Designing a binder for the YhcG N-terminal domain

The target is a bacterial YhcG N-terminal domain-containing protein.

Target sequence: MITLEKNSYYSFLKEIKEKIHQAQYAAMRQLNTSLINLYWEIGKSIVEKQKQYGWGKSVVETLSKDLQNEFPGVQGYSARNLWYMRNFFDQYSGNSKLQPLVAEISWSHNMVIMEKCKDDLEREFYIQMAKKYGWTNSLTPILF

Starting minibinder: SLLERAPTFAADFLEDYEDGDLLDALFDDDDDDDDDDDEDDYFARIALRELAEIAEIALDIFGNQ

In silico complex, binder last:
């Protein structure tokens, strides 16, 4: 009696655990997509303002300091990372095939792929594989 | 095609990874002046290792000699 009910309970528990994991994963993926979209828009704005106003490299340093002061305790606004955001927009703005794909992987993977890969076919290969690898290794947070 | 080029991408990635050149390109030399960069470097190293594992798997699957 208890053993048969335990089998039914374990099936129920598995179902509930799967629902929890799916909800957590969906929330993390949405957060990642929002973060990538933010970094895209920051990079876009930097490129556009540099062209419009002739701003040099010092604007990125100033922006970094001001953002860190305005958003204390929030990571991601180092001058180096702002330059990566600028390069991210510059790299992918002309490629409508890759733009939706880059929002499906973490910023860290995007940084490595930007620096390592020399053409868009190679980038596509690693983006697709990084997405697939993240699905099979649930211990690695998508956001990282 | 993507599948035809995959063994070449994987081999090139692993050569650069084993040489350490990817780490030098990703991290500014002597750039230790920001704590945010230290955490970003940590996660970039994890991503780099994961991409290297992907390259190893691709080489095994596609059998490029």
């Amino acid at each position: 009696m208890i053993t048969l009910e335990k089998n039914s309970y374990y099936s129920f528990l598995k179902e509930i655990k799967e629902k929890i994991h799916q909800a957590q994963y969906a929330a993390m993926r949405q957060l990642n997509t929002s973060l990538i979209n933010l970094y895209w828009e920051i990079g876009k704005s930097i490129v556009e303002k540099q062209k419009q106003y002739g701003w040099g490299k010092s604007v990125v340093e100033t922006l970094s300091k001001d953002l860190q002061n305005e958003f204390p305790g929030v990571q991601g606004y180092s001058a180096r990372n702002l330059w990566y955001m600028r390069n991210f927009f510059d790299q992918y703005s002309g490629n409508s095939k890759l733009q939706p794909l880059v929002a499906e992987i973490s910023w860290s993977h995007n940084m490595v792929i930007m620096e390592k890969c020399k053409d868009d076919l190679e980038r596509e290969f690693y983006i697709q594989m990084a997405k697939k690898y993240g699905w099979t290794n649930s211990l690695t947070p998508i956001l990282f | 095609s993507l599948l035809e080029r995959a063994p070449t991408f994987a081999a090139d990635f692993l050569e650069d990874y084993e040489d350490g050149d990817l780490l030098d390109a990703l991290f500014d030399d002597d750039d230790d002046d920001d704590d945010d960069d230290d955490e970003d470097d940590y996660f970039a190293r994890i991503a780099l290792r994961e991409l290297a594992e992907i390259a190893e798997i691709a080489l095994d699957i596609f059998g490029n000699q």

Every structure and every change in binding described here is a computed prediction, not a measurement.

Variant 1. In this model, the binder substitution E50Y appears to weaken binding. E50, in helix 3, hydrogen-bonds to target H109 and T140 and rests against Y133. The variant cannot be placed reliably, but a bulky ring may suit this polar site less than a carboxylate does.

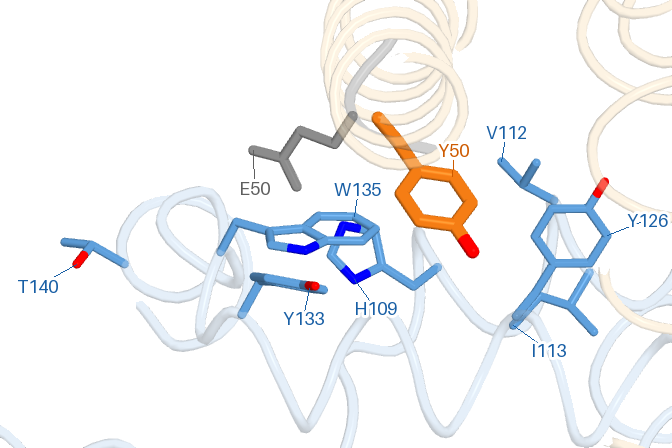
E50Y near target H109, Y133 and T140, with the old side chain gray, the new one orange and target residues blue. Throughout, dashed lines are the polar contacts of just the one model drawn; the text goes by what most predictions agree on, which may be fewer bonds.

Variant 2. L2M, F9L, D36H and F43L are predicted to loosen the binder's hold. Binder L2 and F9, in helix 1, cover target L121 and F125, while D36 and F43, in helix 3, meet target Q75 and F144. The new arrangement is uncertain; losing aromatic surface is one possible cost.

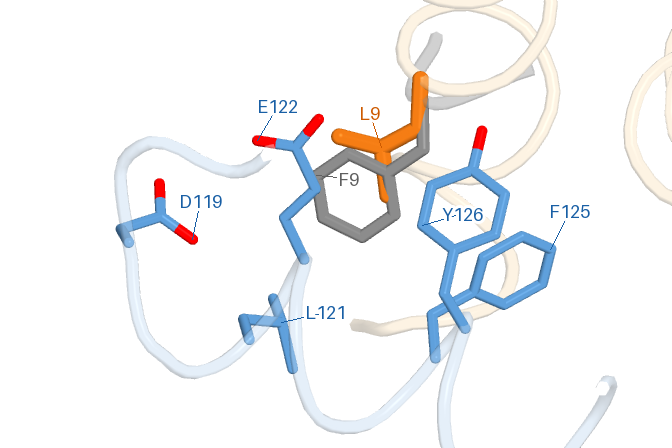
F9L beside target L121, E122, F125 and Y126.

Variant 3. With E39F, D40E and A44I, the binder is predicted to bind more tightly, and it becomes the running best. F39 trades a hydrogen bond to target Q75 for contact with F144. The longer E40 reaches a salt bridge with target R80 and touches N81 and F144, while I44 meets target M111, which alanine only grazed. Helix 3 seems to fit more fully, though no substitution can take sole credit.

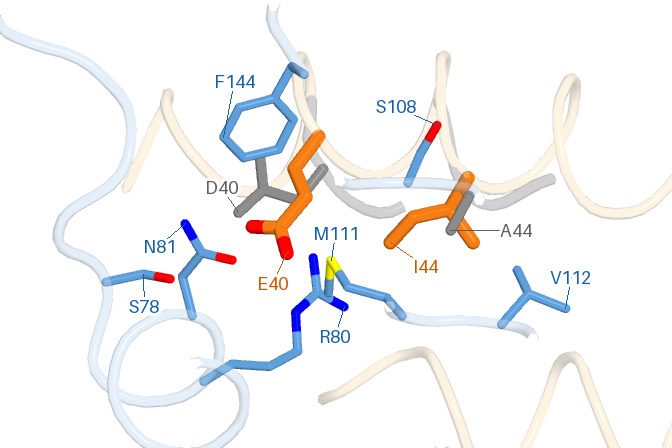
D40E and A44I among target R80, N81, M111 and F144.

Variant 4. The F9Y, D37I, L48F and E50M variant is expected to bind far less avidly than the running best. Its placement is unresolved. The side chains that hydrogen-bond to target S78 and H109, binder D37 and E50, become nonpolar, and F48 may crowd target V112 where leucine fitted.

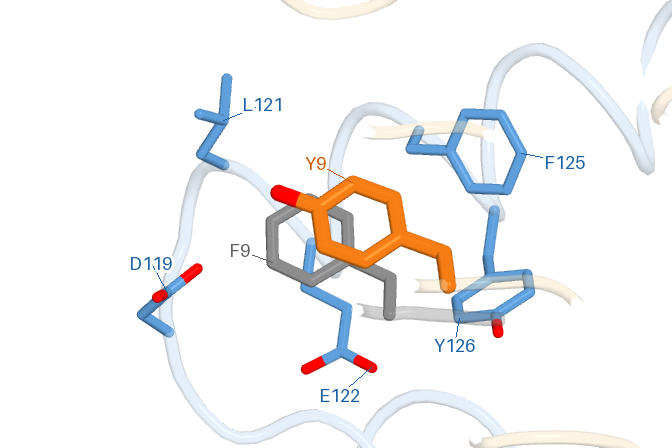
F9Y near target L121, F125 and Y126.

Variant 5. Computationally, the binder carrying L26Q, D28M, E50A and I54V compares very unfavorably with the running best, and yields no dependable complex. Binder L26, in helix 2, lay against target V112 and E115, and I54 against Y126, M129 and Y133. Less hydrophobic coverage and removal of the carboxylate facing target H109 could both contribute.

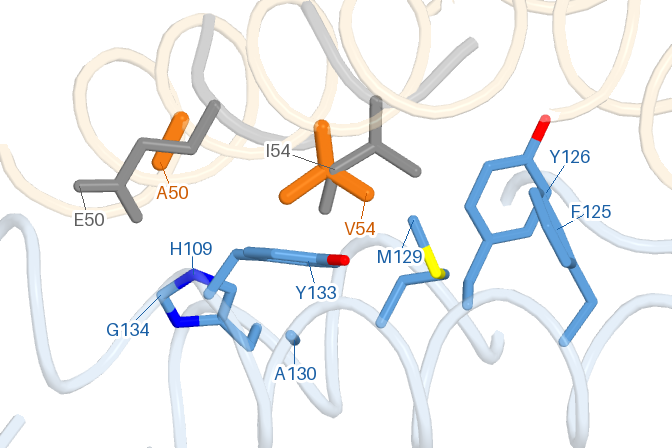
I54V and E50A near target H109, Y126, M129 and Y133.

Variant 6. Once F9W is made, the modelled interaction is about as strong as in the running best, which stays. Tryptophan keeps the contacts with target L121, E122 and F125 and the backbone hydrogen bond to Y126, and binder D12 gains a salt bridge with target K116. The larger ring seems to fit without adding much.

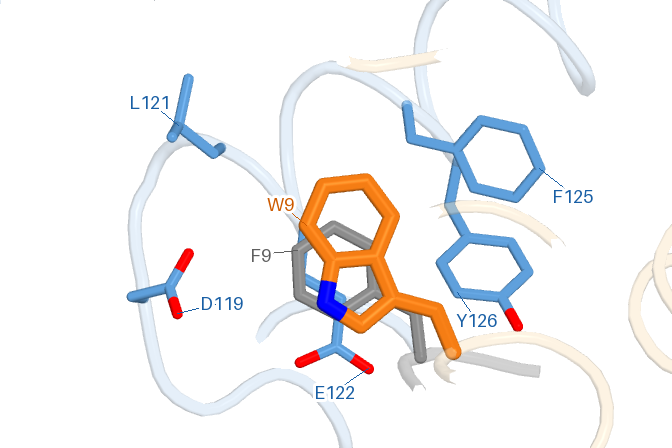
F9W against target L121, E122, F125 and Y126.

Variant 7. In this model, R5L, F9W and D34E appear to leave the binder worse at binding. L5 cannot keep arginine's salt bridge with target D119 and only brushes L121. Since F9W alone is neutral and binder loop residue D34 had little contact to lose, the missing charge pair is the likeliest cause.

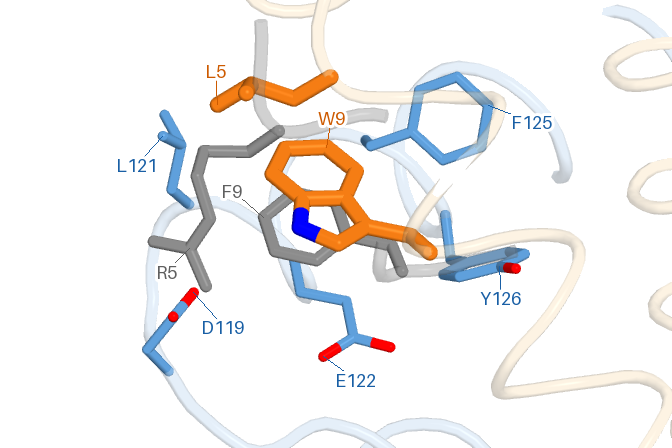
F9W and R5L near target D119, L121 and F125.

Variant 8. L2M, F9W, D32E and A55S make the predicted hold far tighter, giving a new running best. M2 adds target E124 to its contacts with L121 and F125, W9 stays on that patch, and E32 makes no lasting contact. S55, in helix 3, supplies a hydroxyl that hydrogen-bonds to target Y126, which alanine hardly reached. Binder L26 and D34 also gain hydrogen bonds, to target Y84 and A79.

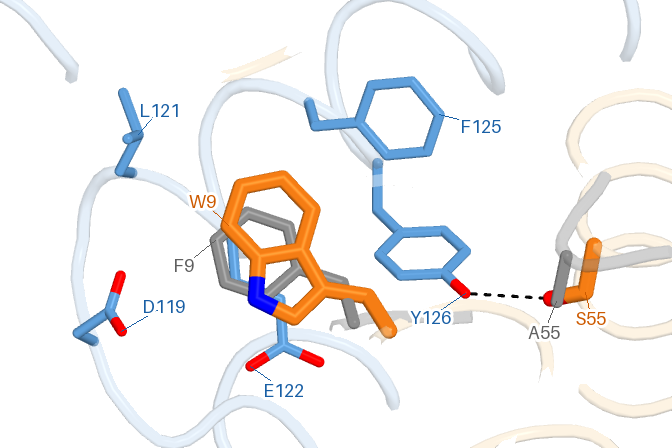
F9W and A55S with target L121, F125 and Y126.

Variant 9. With the reversion M2L, the binder is predicted to bind about as tightly, and M2 is kept. Leucine touches target L121 and E124 but not F125. As neither methionine here nor F9W alone matters much, S55 is a plausible source of the preceding gain, although it is never tested alone.

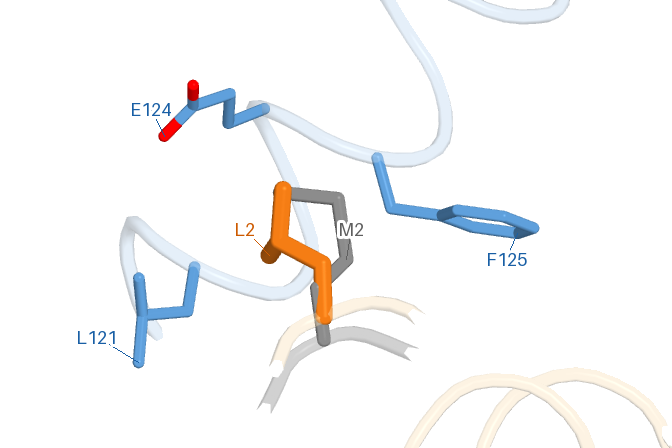
M2L beside target L121, E124 and F125.

Variant 10. The W9F, D12S, F39E and E50D variant is expected to bind far less avidly than the running best. F9 keeps its patch, but S12 leaves target K116, E39 gives up target F144 while hydrogen-bonding to Q75, and D50 touches target H109 without a hydrogen bond. The whole binder shifts, so the loss cannot be assigned to one site.

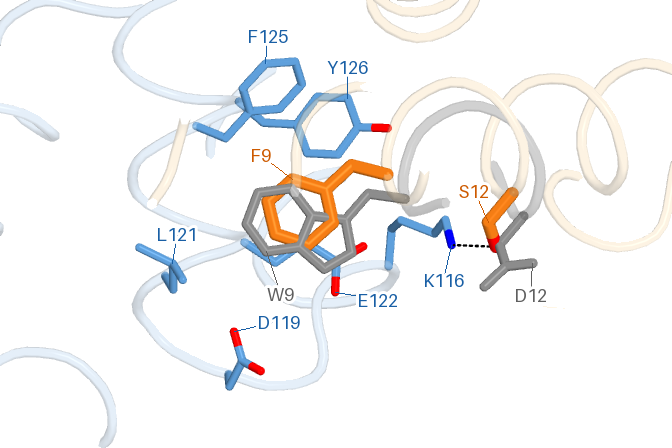
W9F and D12S near target K116, L121 and F125.

Variant 11. Computationally, the binder carrying F27L compares favorably with the running best and replaces it. F27, in helix 2, only skimmed target R80, whereas L27 hydrogen-bonds to it through the backbone. Binder L22 gains contact with target E115, though L26 loses its bond to target Y84. Leucine's side chain cannot hydrogen-bond, so it probably helps by letting the helix settle differently.

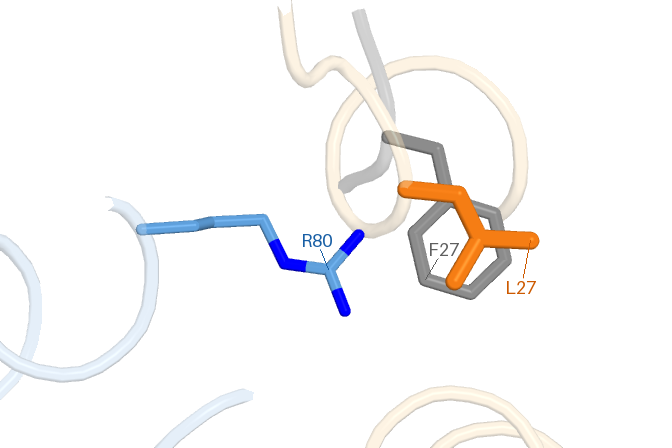
F27L beside target R80.

Variant 12. Once D41N, I46R and E50D are made, the predicted interaction is largely preserved, and the running best stays. N41 turns a salt bridge with target R80 into a hydrogen bond, R46 lies along target I142, and D50 keeps the hydrogen bond to target H109. The shorter acid can apparently serve in this setting.

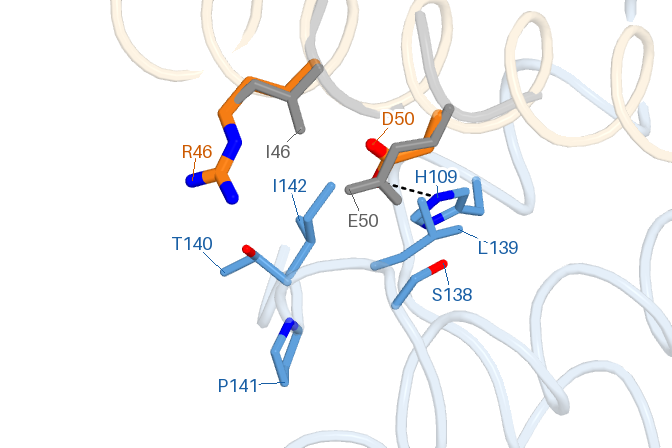
E50D and I46R near target H109 and I142.

Variant 13. In this model, F43M, E50D and I57L appear to leave the binder far worse at binding, with no trustworthy placement. Binder F43 covered target I142 and F144, and I57 met target Y133. Since D50 was tolerated in variant 12, it is unlikely to explain the loss alone.

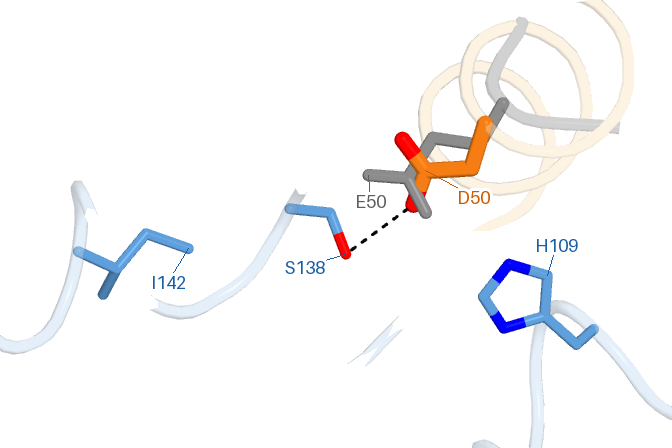
E50D near target H109, S138 and I142.

Variant 14. A25D, D28N and E40V leave the predicted hold far looser, and the binding mode is unclear. Valine cannot reproduce the hydrogen bond to target S78 or the salt bridge with R80 that binder E40 makes. D25 also puts an acid where alanine touched target E115, which may cause repulsion.

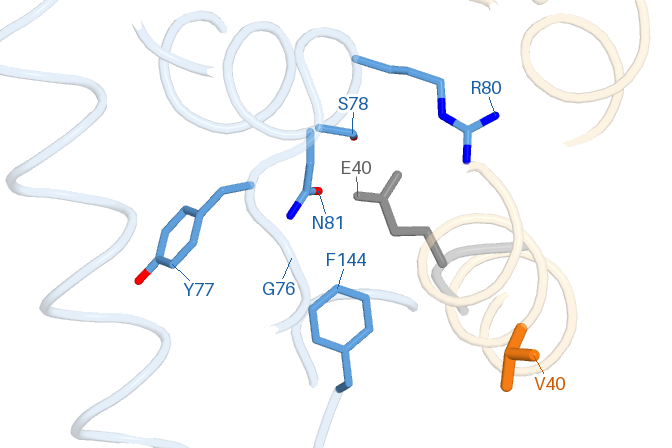
E40V near target S78, R80, N81 and F144, with the variant laid onto the earlier design's pose.

Variant 15. With D29P, F43M and E56R, the binder is predicted to bind about as tightly, and none is carried forward. P29 and R56 make no persistent contact, and M43 moves from target I142 and F144 to P141. Methionine is tolerated here, which suggests that I57L, or the combination of substitutions, accounts for variant 13.

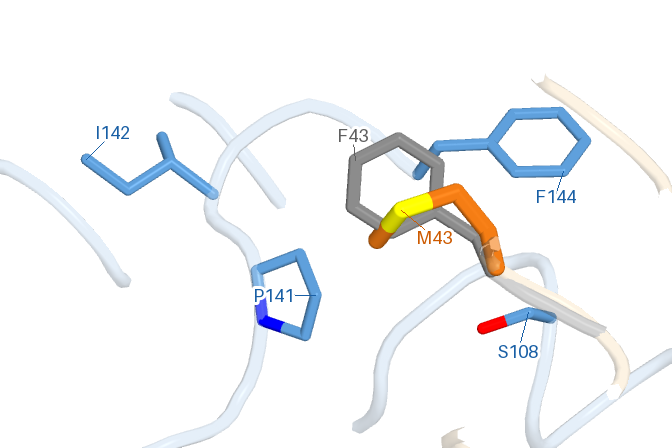
F43M among target P141, I142 and F144.

Variant 16. The R5K, L27M, D31E and E50V variant is expected to bind far less avidly than the running best. No reliable complex emerges. The first three substitutions are conservative, but V50 has no polar group to offer target H109, making it a reasonable suspect.

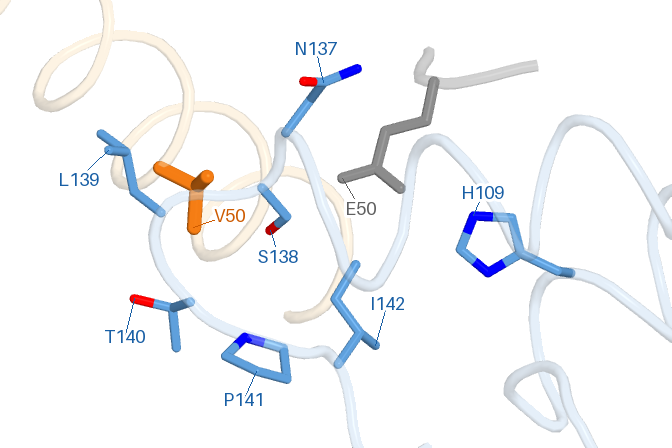
E50V near target H109 and T140, with the variant laid onto the earlier design's pose.

Variant 17. Computationally, the binder carrying R5A, A6F, A10P and F39Y compares very unfavorably with the running best. F6 still meets target F125, and Y39 still meets Q75 and F144. However, A5 drops the salt bridge with target D119, and P10 may distort helix 1, whose D12 loses its pairing with target K116.

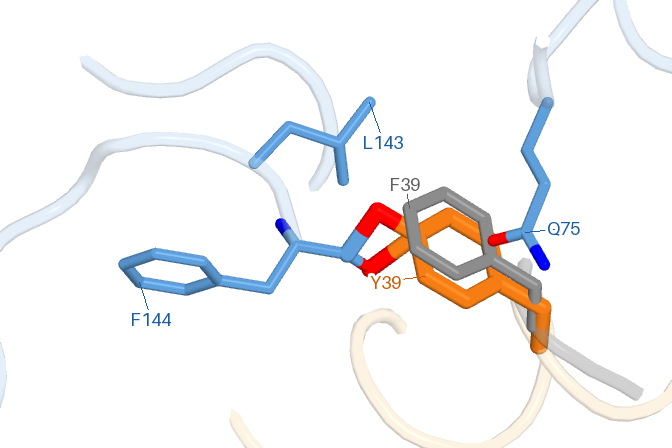
F39Y beside target Q75, L143 and F144.

Variant 18. Once L26Q is made, the modelled interaction is weakened. Leucine lay against target V112 and E115, while glutamine finds no stable partner. Binder L23 moves onto those residues, but L22 loses target E115 and K116, and D12 loses its salt bridge. This lone substitution suggests that helix 2 needs a nonpolar side chain here.

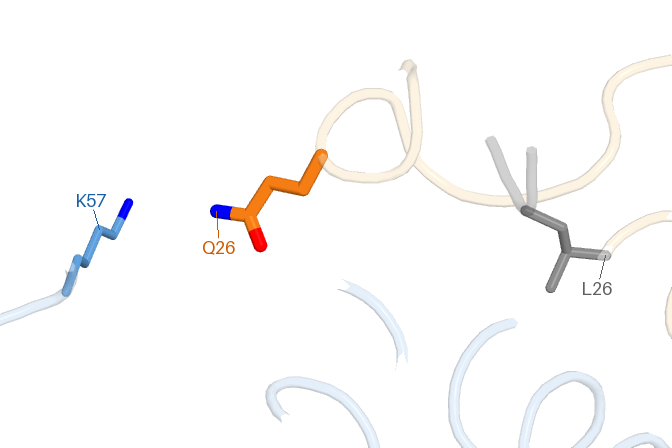
L26Q with target K57, the old binder laid onto the new pose.

The overall best is variant 11, which carries L2M, F9W, F27L, D32E, E39F, D40E, A44I and A55S. It is predicted to bind far better than the starting design, with a confidently modelled interface.

Final minibinder: SMLERAPTWAADFLEDYEDGDLLDALLDDDDEDDDDDDFEDYFIRIALRELAEISEIALDIFGNQ

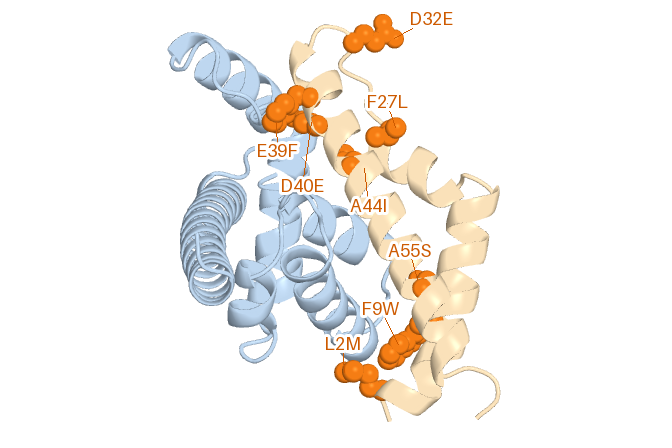
The final complex, with the target pale blue, the binder pale orange and side chains that differ from the start as orange spheres.

The predictions favor a binder that combines hydrophobic coverage with well-placed polar partners. In helix 1, they favor leucine or methionine at position 2 and phenylalanine or tryptophan at 9 over target L121 and F125, with arginine at 5 facing target D119 and acids at 12 and 16 facing K116. In helix 2, they favor leucine at 26 against target V112, and leucine over phenylalanine at 27.

In helix 3, the favored design sets acids at 37, 40 and 41 around target R80, although asparagine can be tolerated at 41. Nonpolar side chains at 39, 43, 44, 48, 51, 54 and 57 cover a surface running from target F144 through M111 and V112 to Y133. Position 50 offers a carboxylate to target H109, and serine at 55 offers a hydroxyl to Y126.

The predictions most directly disfavor glutamine at binder position 26 and tyrosine at 50. Less certainly, because the evidence comes from combined substitutions, they argue against nonpolar residues at 5, 40 or 50, an acid at 25 and proline within helix 1.